Mutating a minibinder against hypoxia-inducible factor-proline dioxygenase

The target is hypoxia-inducible factor-proline dioxygenase.

Target sequence: MVACYPGKGAGYVRHVDNPNGDGRCITCIYYLNKNWDVKTQGGVLQIFPEGKNVVANIEPLFDRLLIFWSDRRNPHEVKPAYATRYAITVWYFDAKERAEAKEKYRLGELMPNTHTHTHTHTHTHTHTHTHTHTHTHTHTHTHHLC

Starting binder sequence: QSPDYRVFNLGDGFIFVLPDPTDEQMEQVFEEMVKERERIDERTNDDLKRFFRALFRAVRAFRRLLEQ

This is the structural model for those sequences.
Amino acid sequence: MVACYPGKGAGYVRHVDNPNGDGRCITCIYYLNKNWDVKTQGGVLQIFPEGKNVVANIEPLFDRLLIFWSDRRNPHEVKPAYATRYAITVWYFDAKERAEAKEKYRLGELMPNTHTHTHTHTHTHTHTHTHTHTHTHTHTHTHHLC
Amino acid sequence: QSPDYRVFNLGDGFIFVLPDPTDEQMEQVFEEMVKERERIDERTNDDLKRFFRALFRAVRAFRRLLEQ
Repeated sequence: MVACYPGKGAGYVRHVDNPNGDGRCITCIYYLNKNWDVKTQGGVLQIFPEGKNVVANIEPLFDRLLIFWSDRRNPHEVKPAYATRYAITVWYFDAKERAEAKEKYRLGELMPNTHTHTHTHTHTHTHTHTHTHTHTHTHTHTHHLC
Repeated sequence: QSPDYRVFNLGDGFIFVLPDPTDEQMEQVFEEMVKERERIDERTNDDLKRFFRALFRAVRAFRRLLEQ
């Protein structure tokens, strides 16, 4: 997925990509932002590895590939950004967990309150525009991406 | 510039790939991910190898398009 994040103080609260077994195993983020200056533009990704007294601060720099476990081992957040921030996110799925999640999802679609389809990755913003944001990074909405 | 991050895996951690990863660094990332997965989950590693090879190939191709 290619994402564009508006730079008007937008960030993303602390979260885990796959807290509940949706199949996502490894998160890979490739950053596209040339000449990014964290001091003026913000947008740092902070990872808080579970059970460790350390914070990883990753600047969204051009040609940076970031790889981490998608589960509860890596809670993370995006600090407010003041310039448009571009990233490509790819998830590797565990086949067994993904198949189990798909089976539960089909059953959940029979439930009366299944309403959100901003499902796959965290571009669960406005559901009507979610995957169509492929028509470029020009959107000014916030995604659940890191 | 931000600090350089090295690939590391301390059992319950995370893995970072440095900017401009060499083939050796990419292979090291793969080996660490495979080892961690095997210690926690005895699943097949063939799909993971294919995934990382495809990912690294895509990264190199994309970098070339951006005319680094």

Every structure and every effect on binding described here is a computed prediction, not a measurement.

What happens with F51M? In the binder's second helix, F51 rests its ring against target C28, V90 and Y92. The calculation strongly disfavors the mutation, and the starting design remains the incumbent, the best design so far. The variant cannot be placed reliably on the target. Methionine is hydrophobic too, so this patch probably needs the breadth and rigidity of a ring.

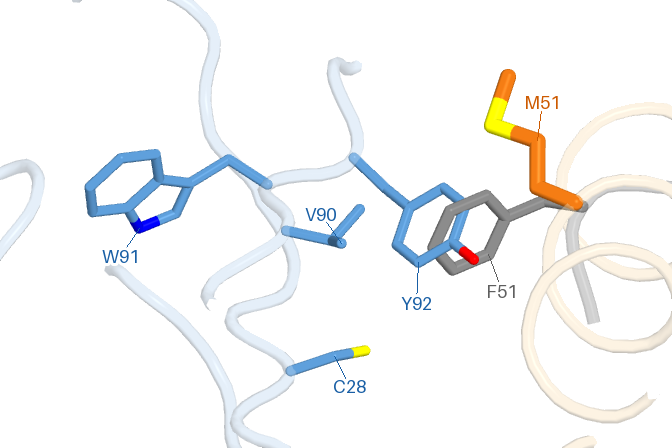
Binder mutation F51M, with the old side chain in gray, the new one in orange, and target C28, V90, W91 and Y92 in blue. Here and below, any dashes link polar atoms that lie close in one sampled model; the text follows the consensus of the predictions, so the two can differ.

How does F51Y fare together with D47P? Both lie in the binder's second helix, where F51 covers that same patch and D47 grazes target Y92. The pair is heavily disfavored. No dependable binding arrangement emerges. Burying tyrosine's hydroxyl may be costly, or proline may disturb the helix, and this variant cannot separate the two.

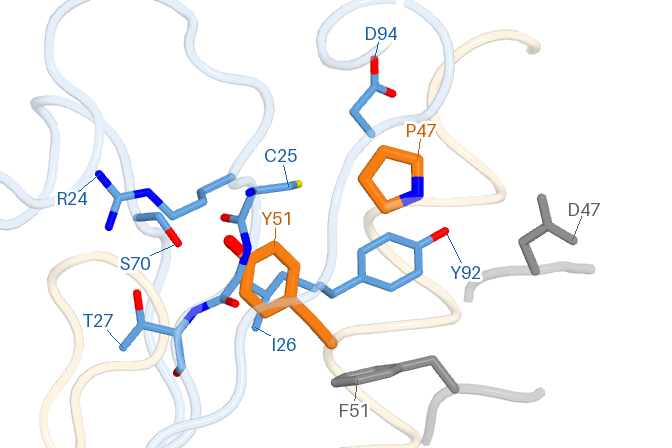
F51Y and D47P, overlaid on the earlier design's pose, with target R24, C25, I26, T27, S70, Y92 and D94.

What does L48Q do? Binder L48, also in the second helix, leans on target Y92. This variant is disfavored by a wide margin. Its position on the target is uncertain, which suggests that a polar amide is a poor substitute for leucine's hydrocarbon beside the tyrosine ring.

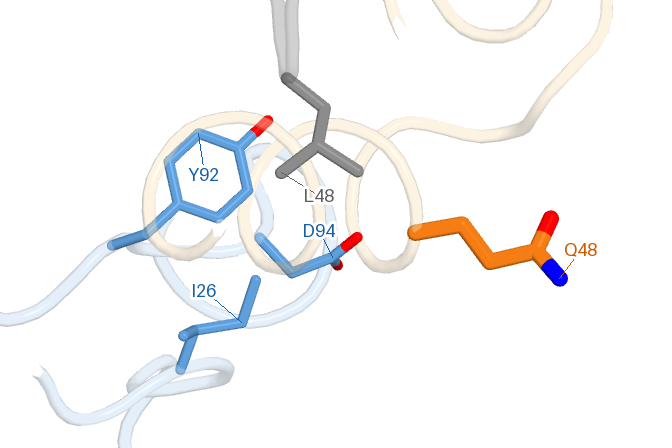
L48Q, overlaid on the earlier design's pose, with target I26, Y92 and D94.

What about S2D? S2 sits in a loop at the binder's N terminus and has no consistent partner on the target. The calculation is indifferent, and the mutation is not kept. The aspartate finds no partner either, so its charge is probably too remote to matter.

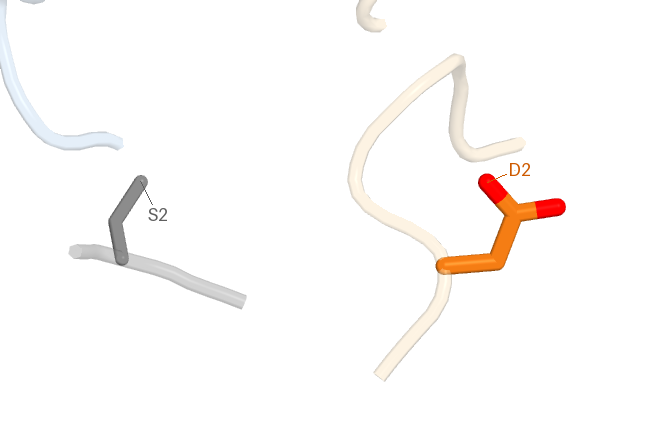
S2D, with the old binder overlaid on the new pose and no target residue near enough to draw.

How does G13N change things? Binder G13, a loop residue, makes a backbone hydrogen bond to target N74. The calculation favors the mutation, and this variant becomes the incumbent. The asparagine hydrogen-bonds to target N74 and the backbone of R73, and also lies against R73. Elsewhere, binder F8, L10 and L18 gain contact with target A56, V54 and L65, respectively. The amide plausibly fastens the two loops together and helps the neighboring strands settle.

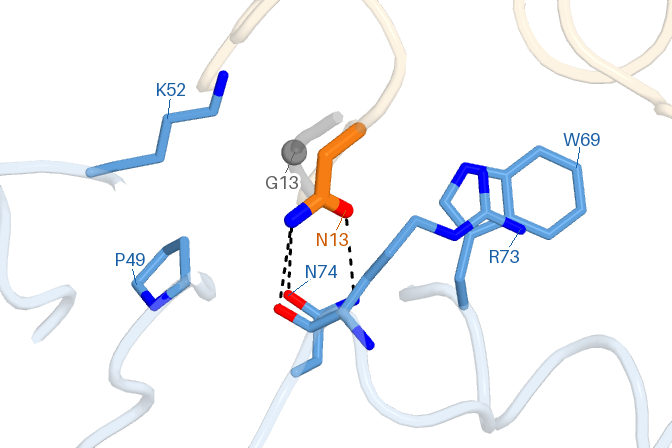
G13N with target P49, K52, W69, R73 and N74.

What comes of combining P21M, F51Y and F62Y? Binder loop residue P21 touches target L65. In the second helix, F51 meets target C28, V90 and Y92, while binder F62 meets target Y30, L32 and I88. The combination is strongly disfavored. It yields no trustworthy pose from which to read contacts. Adding hydroxyls at largely nonpolar sites is a possible cause, but so is losing the proline.

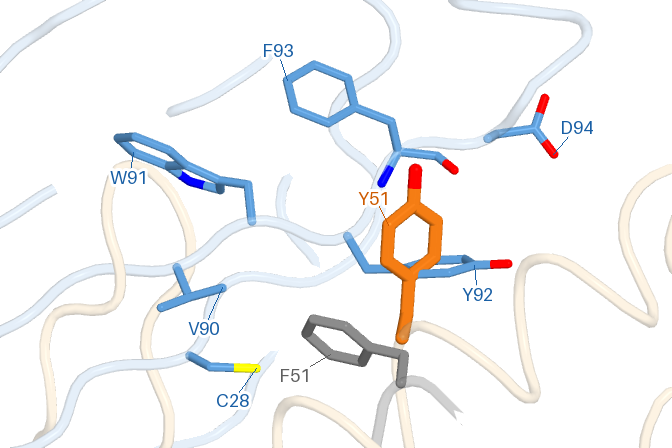
F51Y, overlaid on the earlier design's pose, with target C28, V90, W91, Y92, F93 and D94.

What do M33F and I40Y do together? M33, in the binder's first helix, contacts target I26 and W69, whereas binder loop residue I40 has no regular partner. The pair is favored, and both mutations enter the incumbent. F33 keeps the methionine's partners and adds target I67 and F68, while Y40 makes no lasting contact at this stage. Binder F51 also reaches target W91, and binder D12 loses a backbone hydrogen bond to target R73. Fuller coverage of a hydrophobic patch by F33 is a likely explanation, though neither mutation is tested alone.

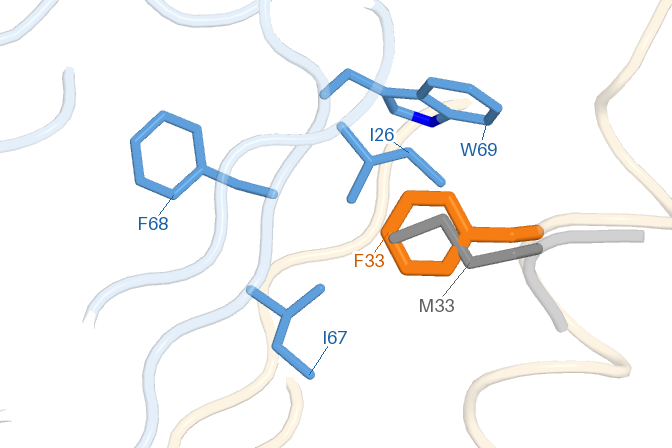
M33F with target I26, I67, F68 and W69.

How does F14V compare? F14, on the binder's second strand, only brushes target I67, F68 and W69. Valine is favored by the calculation and carried forward. It touches those residues just as lightly, so its own contacts do not explain the gain. However, binder D12 recovers its bond to target R73, binder V17 meets target I58, and binder D20 pairs backbones with target D63. Beta-branched valine suits strands and may help this one align with the target.

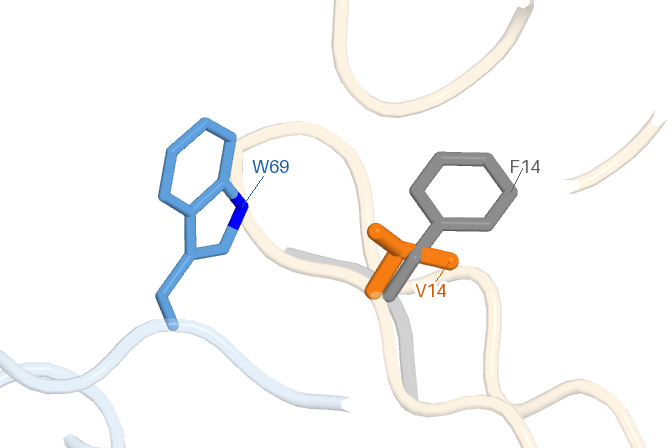
F14V with target W69.

What follows from L18F with E36A? L18, on the binder's second strand, lies against target L65 and shares a backbone hydrogen bond with it. E36, in the first helix, rests on target W69. The calculation disfavors the pair. F18 retains leucine's interactions and adds target I67, and A36 still touches W69, but binder D20 loses its backbone bond to target D63 and binder P21 leaves target L65. The larger ring may displace that loop, although the alanine could also contribute.

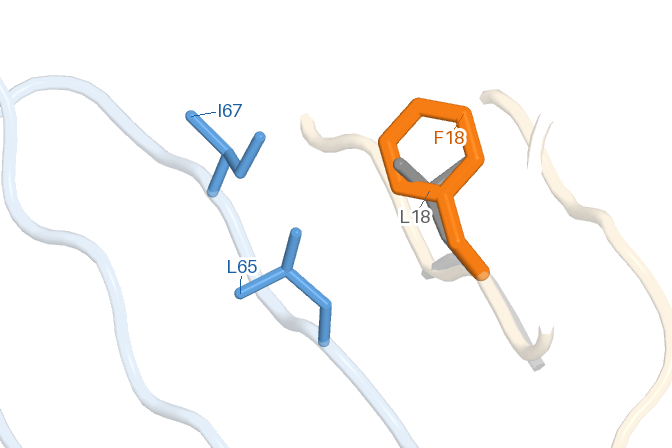
L18F with target L65 and I67.

What is the effect of P21Y? This proline, in the loop after the binder's second strand, sits against target L65. The variant is strongly disfavored, even though the tyrosine contacts target D63 and L65 and hydrogen-bonds to their backbones. Farther away, binder R6 loses its hydrogen bond to target N57 and binder L10 parts from target V54. Proline's compact, constrained shape may hold the strands in place, which could matter more than extra local bonds.

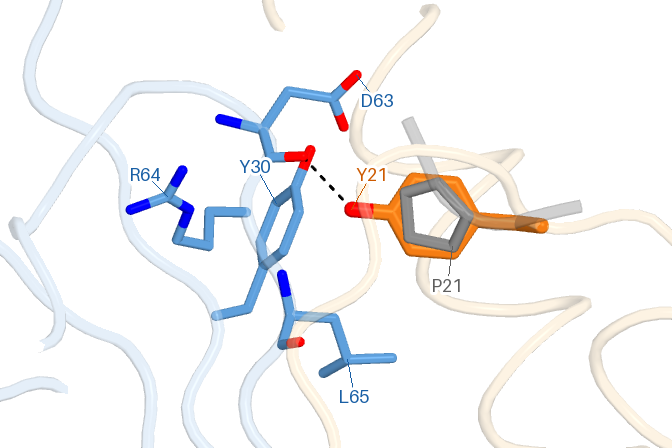
P21Y with target Y30, D63, R64 and L65.

How does E36H fare? The incumbent still has E36 in its first helix, against target W69. Histidine is disfavored. It trades that contact for a backbone hydrogen bond to target R73. Binder N13 gains target P49 but loses its packing with R73 and its hydrogen bond to N74, and binder F8 leaves target A56. Despite some other new contacts, the bulky imidazole seems to unsettle the binder loop around N13.

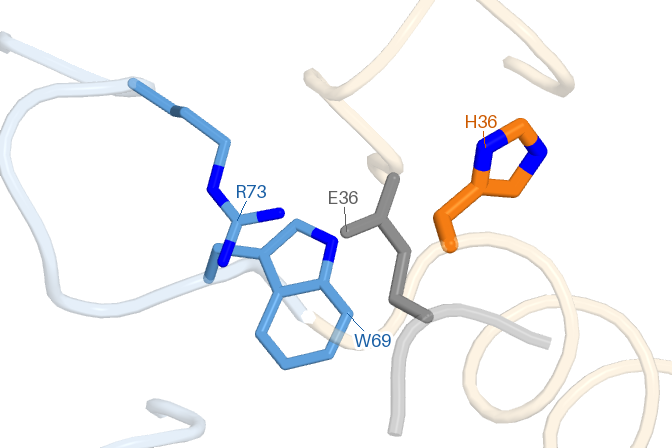
E36H with target W69 and R73.

What happens when N13H accompanies I15N? Binder N13 hydrogen-bonds to target R73 and N74, and I15, on the second strand, nestles against target I47 and F68. The calculation disfavors this variant heavily. The binder shifts, neither new residue holds a contact, and binder R6, F8 and L10 lose interactions too. Histidine may not reproduce the amide's bonding geometry, and asparagine is a poor match for a hydrophobic site, so either could be responsible.

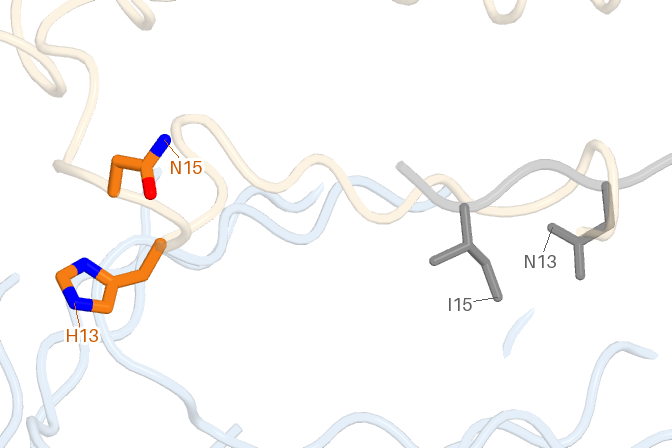
N13H and I15N, with the old binder overlaid on the new pose and no target residue near enough to draw.

What about L10V, F51Y and R63E at once? Binder loop residue L10 touches target P49, K52 and V54, with a backbone hydrogen bond to K52. In the second helix, F51 covers target C28, V90, W91 and Y92, and R63 touches target F62 and forms a salt bridge with target D63. The set is strongly disfavored. The binder can no longer be positioned with confidence. Valine has less reach, and glutamate would be expected to repel target D63. Every variant containing F51Y fares badly, making the hydroxyl a suspect, but it always comes with other mutations.

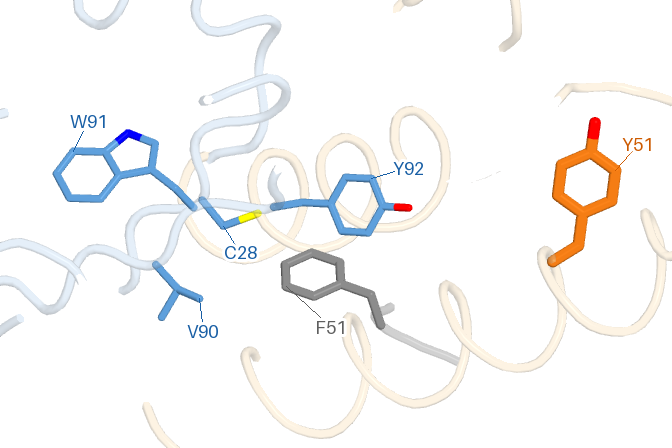
F51Y, overlaid on the earlier design's pose, with target C28, V90, W91 and Y92.

How do D20R, E36S and R43I perform together? Binder loop residue D20 pairs backbones with target D63, bringing two negative charges close. Binder E36 lies on target W69, and binder R43, in the loop between the helices, has no stable partner. The calculation favors this variant, and all three mutations join the incumbent.

R20 keeps the backbone bond and now forms a salt bridge with target D63. S36 hydrogen-bonds to target W69 and makes a backbone hydrogen bond to R73, while I43 settles against target Y92 and D94. Binder R39 gains a salt bridge with target D71, although binder D47 loses target Y92 and binder N13 loses its bond to the R73 backbone. Charge matching, a small polar side chain and added packing may each help, but their shares are unknown.

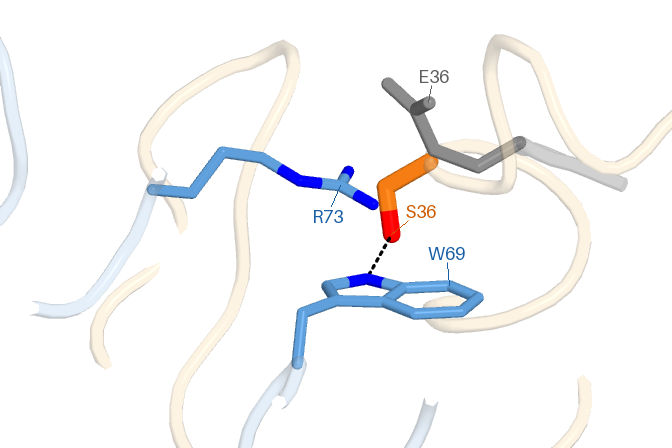
E36S with target W69 and R73.

What does F56Y do? F56, in the binder's second helix, contacts target L65 and I67. The mutation is neither favored nor disfavored, so the incumbent keeps phenylalanine. The tyrosine has no persistent contact, but binder M26 and L55 move onto target L65, and binder L66 replaces binder F62 against target L32. Neighbors appear to make up for what is lost.

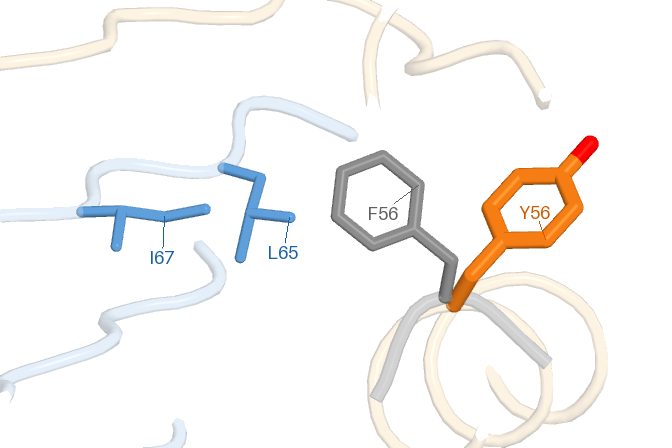
F56Y with target L65 and I67.

How does R37H compare? R37, just past the binder's first helix, lies against target W69. Histidine is disfavored by a large margin. It still touches W69, yet the binder shifts, with its R6 losing the hydrogen bond to target N57 and its F8 leaving target V54. The local contacts do not explain so large an effect, though arginine's length or charge may help orient the binder.

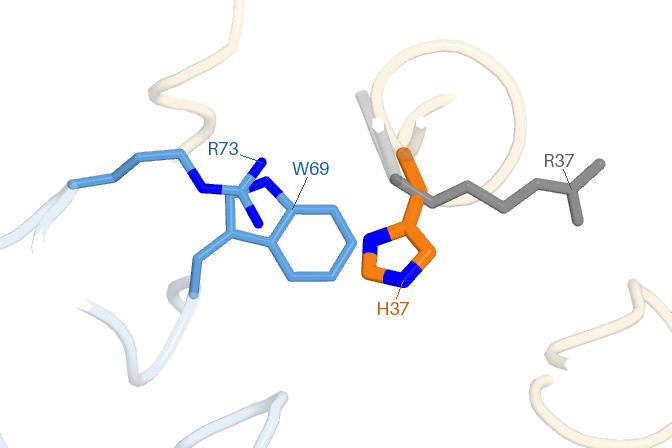
R37H with target W69 and R73.

What results from V17A with F62L? V17, on the binder's second strand, touches target I58 and R64, and binder F62, in the second helix, spans target Y30, L32 and I88. The calculation strongly disfavors the pair. In the altered pose, A17 only skims target I67, L62 has no firm contact, and binder R6 and F8 again lose partners. Both mutations shrink a hydrophobic side chain, and either or both may leave too little bulk to seat the binder.

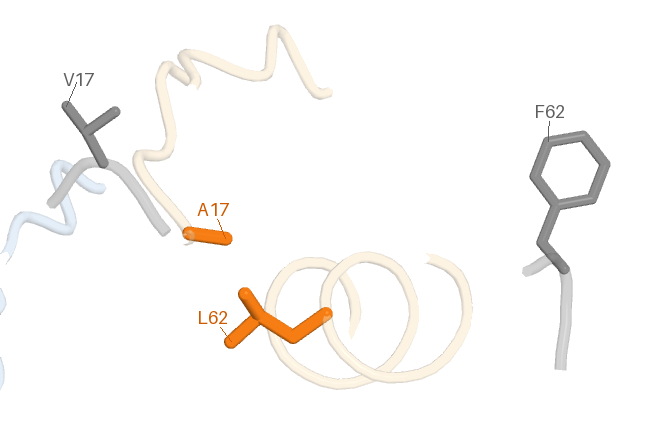
V17A and F62L, with the old binder overlaid on the new pose and no target residue near enough to draw.

The best design overall carries G13N, F14V, D20R, M33F, E36S, I40Y and R43I. The calculation strongly favors it over the start and predicts its interface with confidence.

Final binder sequence: QSPDYRVFNLGDNVIFVLPRPTDEQMEQVFEEFVKSRERYDEITNDDLKRFFRALFRAVRAFRRLLEQ

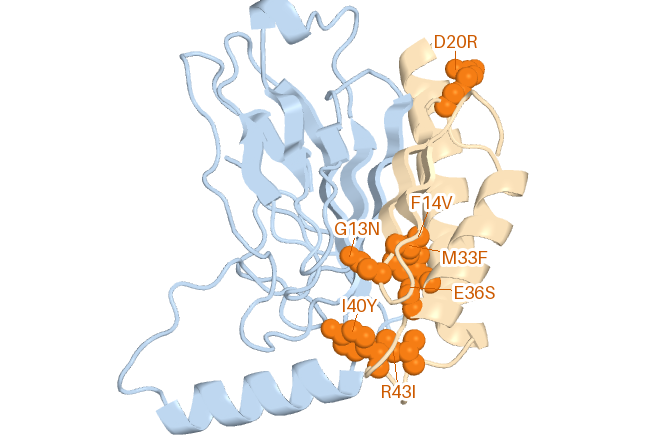
The whole final complex, with the target in pale blue, the binder in pale orange, and side chains that differ from the start as orange spheres.

Against this target, the predictions favor a binder that combines strand pairing with broad hydrophobic packing. Binder F16, L18 and R20 pair backbones with target I67, L65 and D63. Along that stretch, the preferred binder residues are valine at 14, branched hydrophobic side chains at 15, 17 and 18, and proline at 21. On the helices, the favored design places F33 on target I26, I67, F68 and W69, L48 on target Y92, F51 on target C28, V90 and Y92, and F62 on target Y30, L32 and I88.

Around this core, the predictions favor well-matched polar groups: binder N13 beside target R73 and N74, S36 and R37 at target W69, and R20 and R63 flanking target D63. Single mutations support the choices at binder positions 13, 14, 21, 37, 48 and 51, while the others rest on combined mutations and modelled contacts. Positions 2 and 56 tolerate the substitutions tried. The calculation argues against replacing F51 or R37, putting bulky rings at 21 or 36, and shrinking the main hydrophobic contacts or making them polar. A new local contact is no assurance of better predicted binding if the strands and loops lose their hold elsewhere.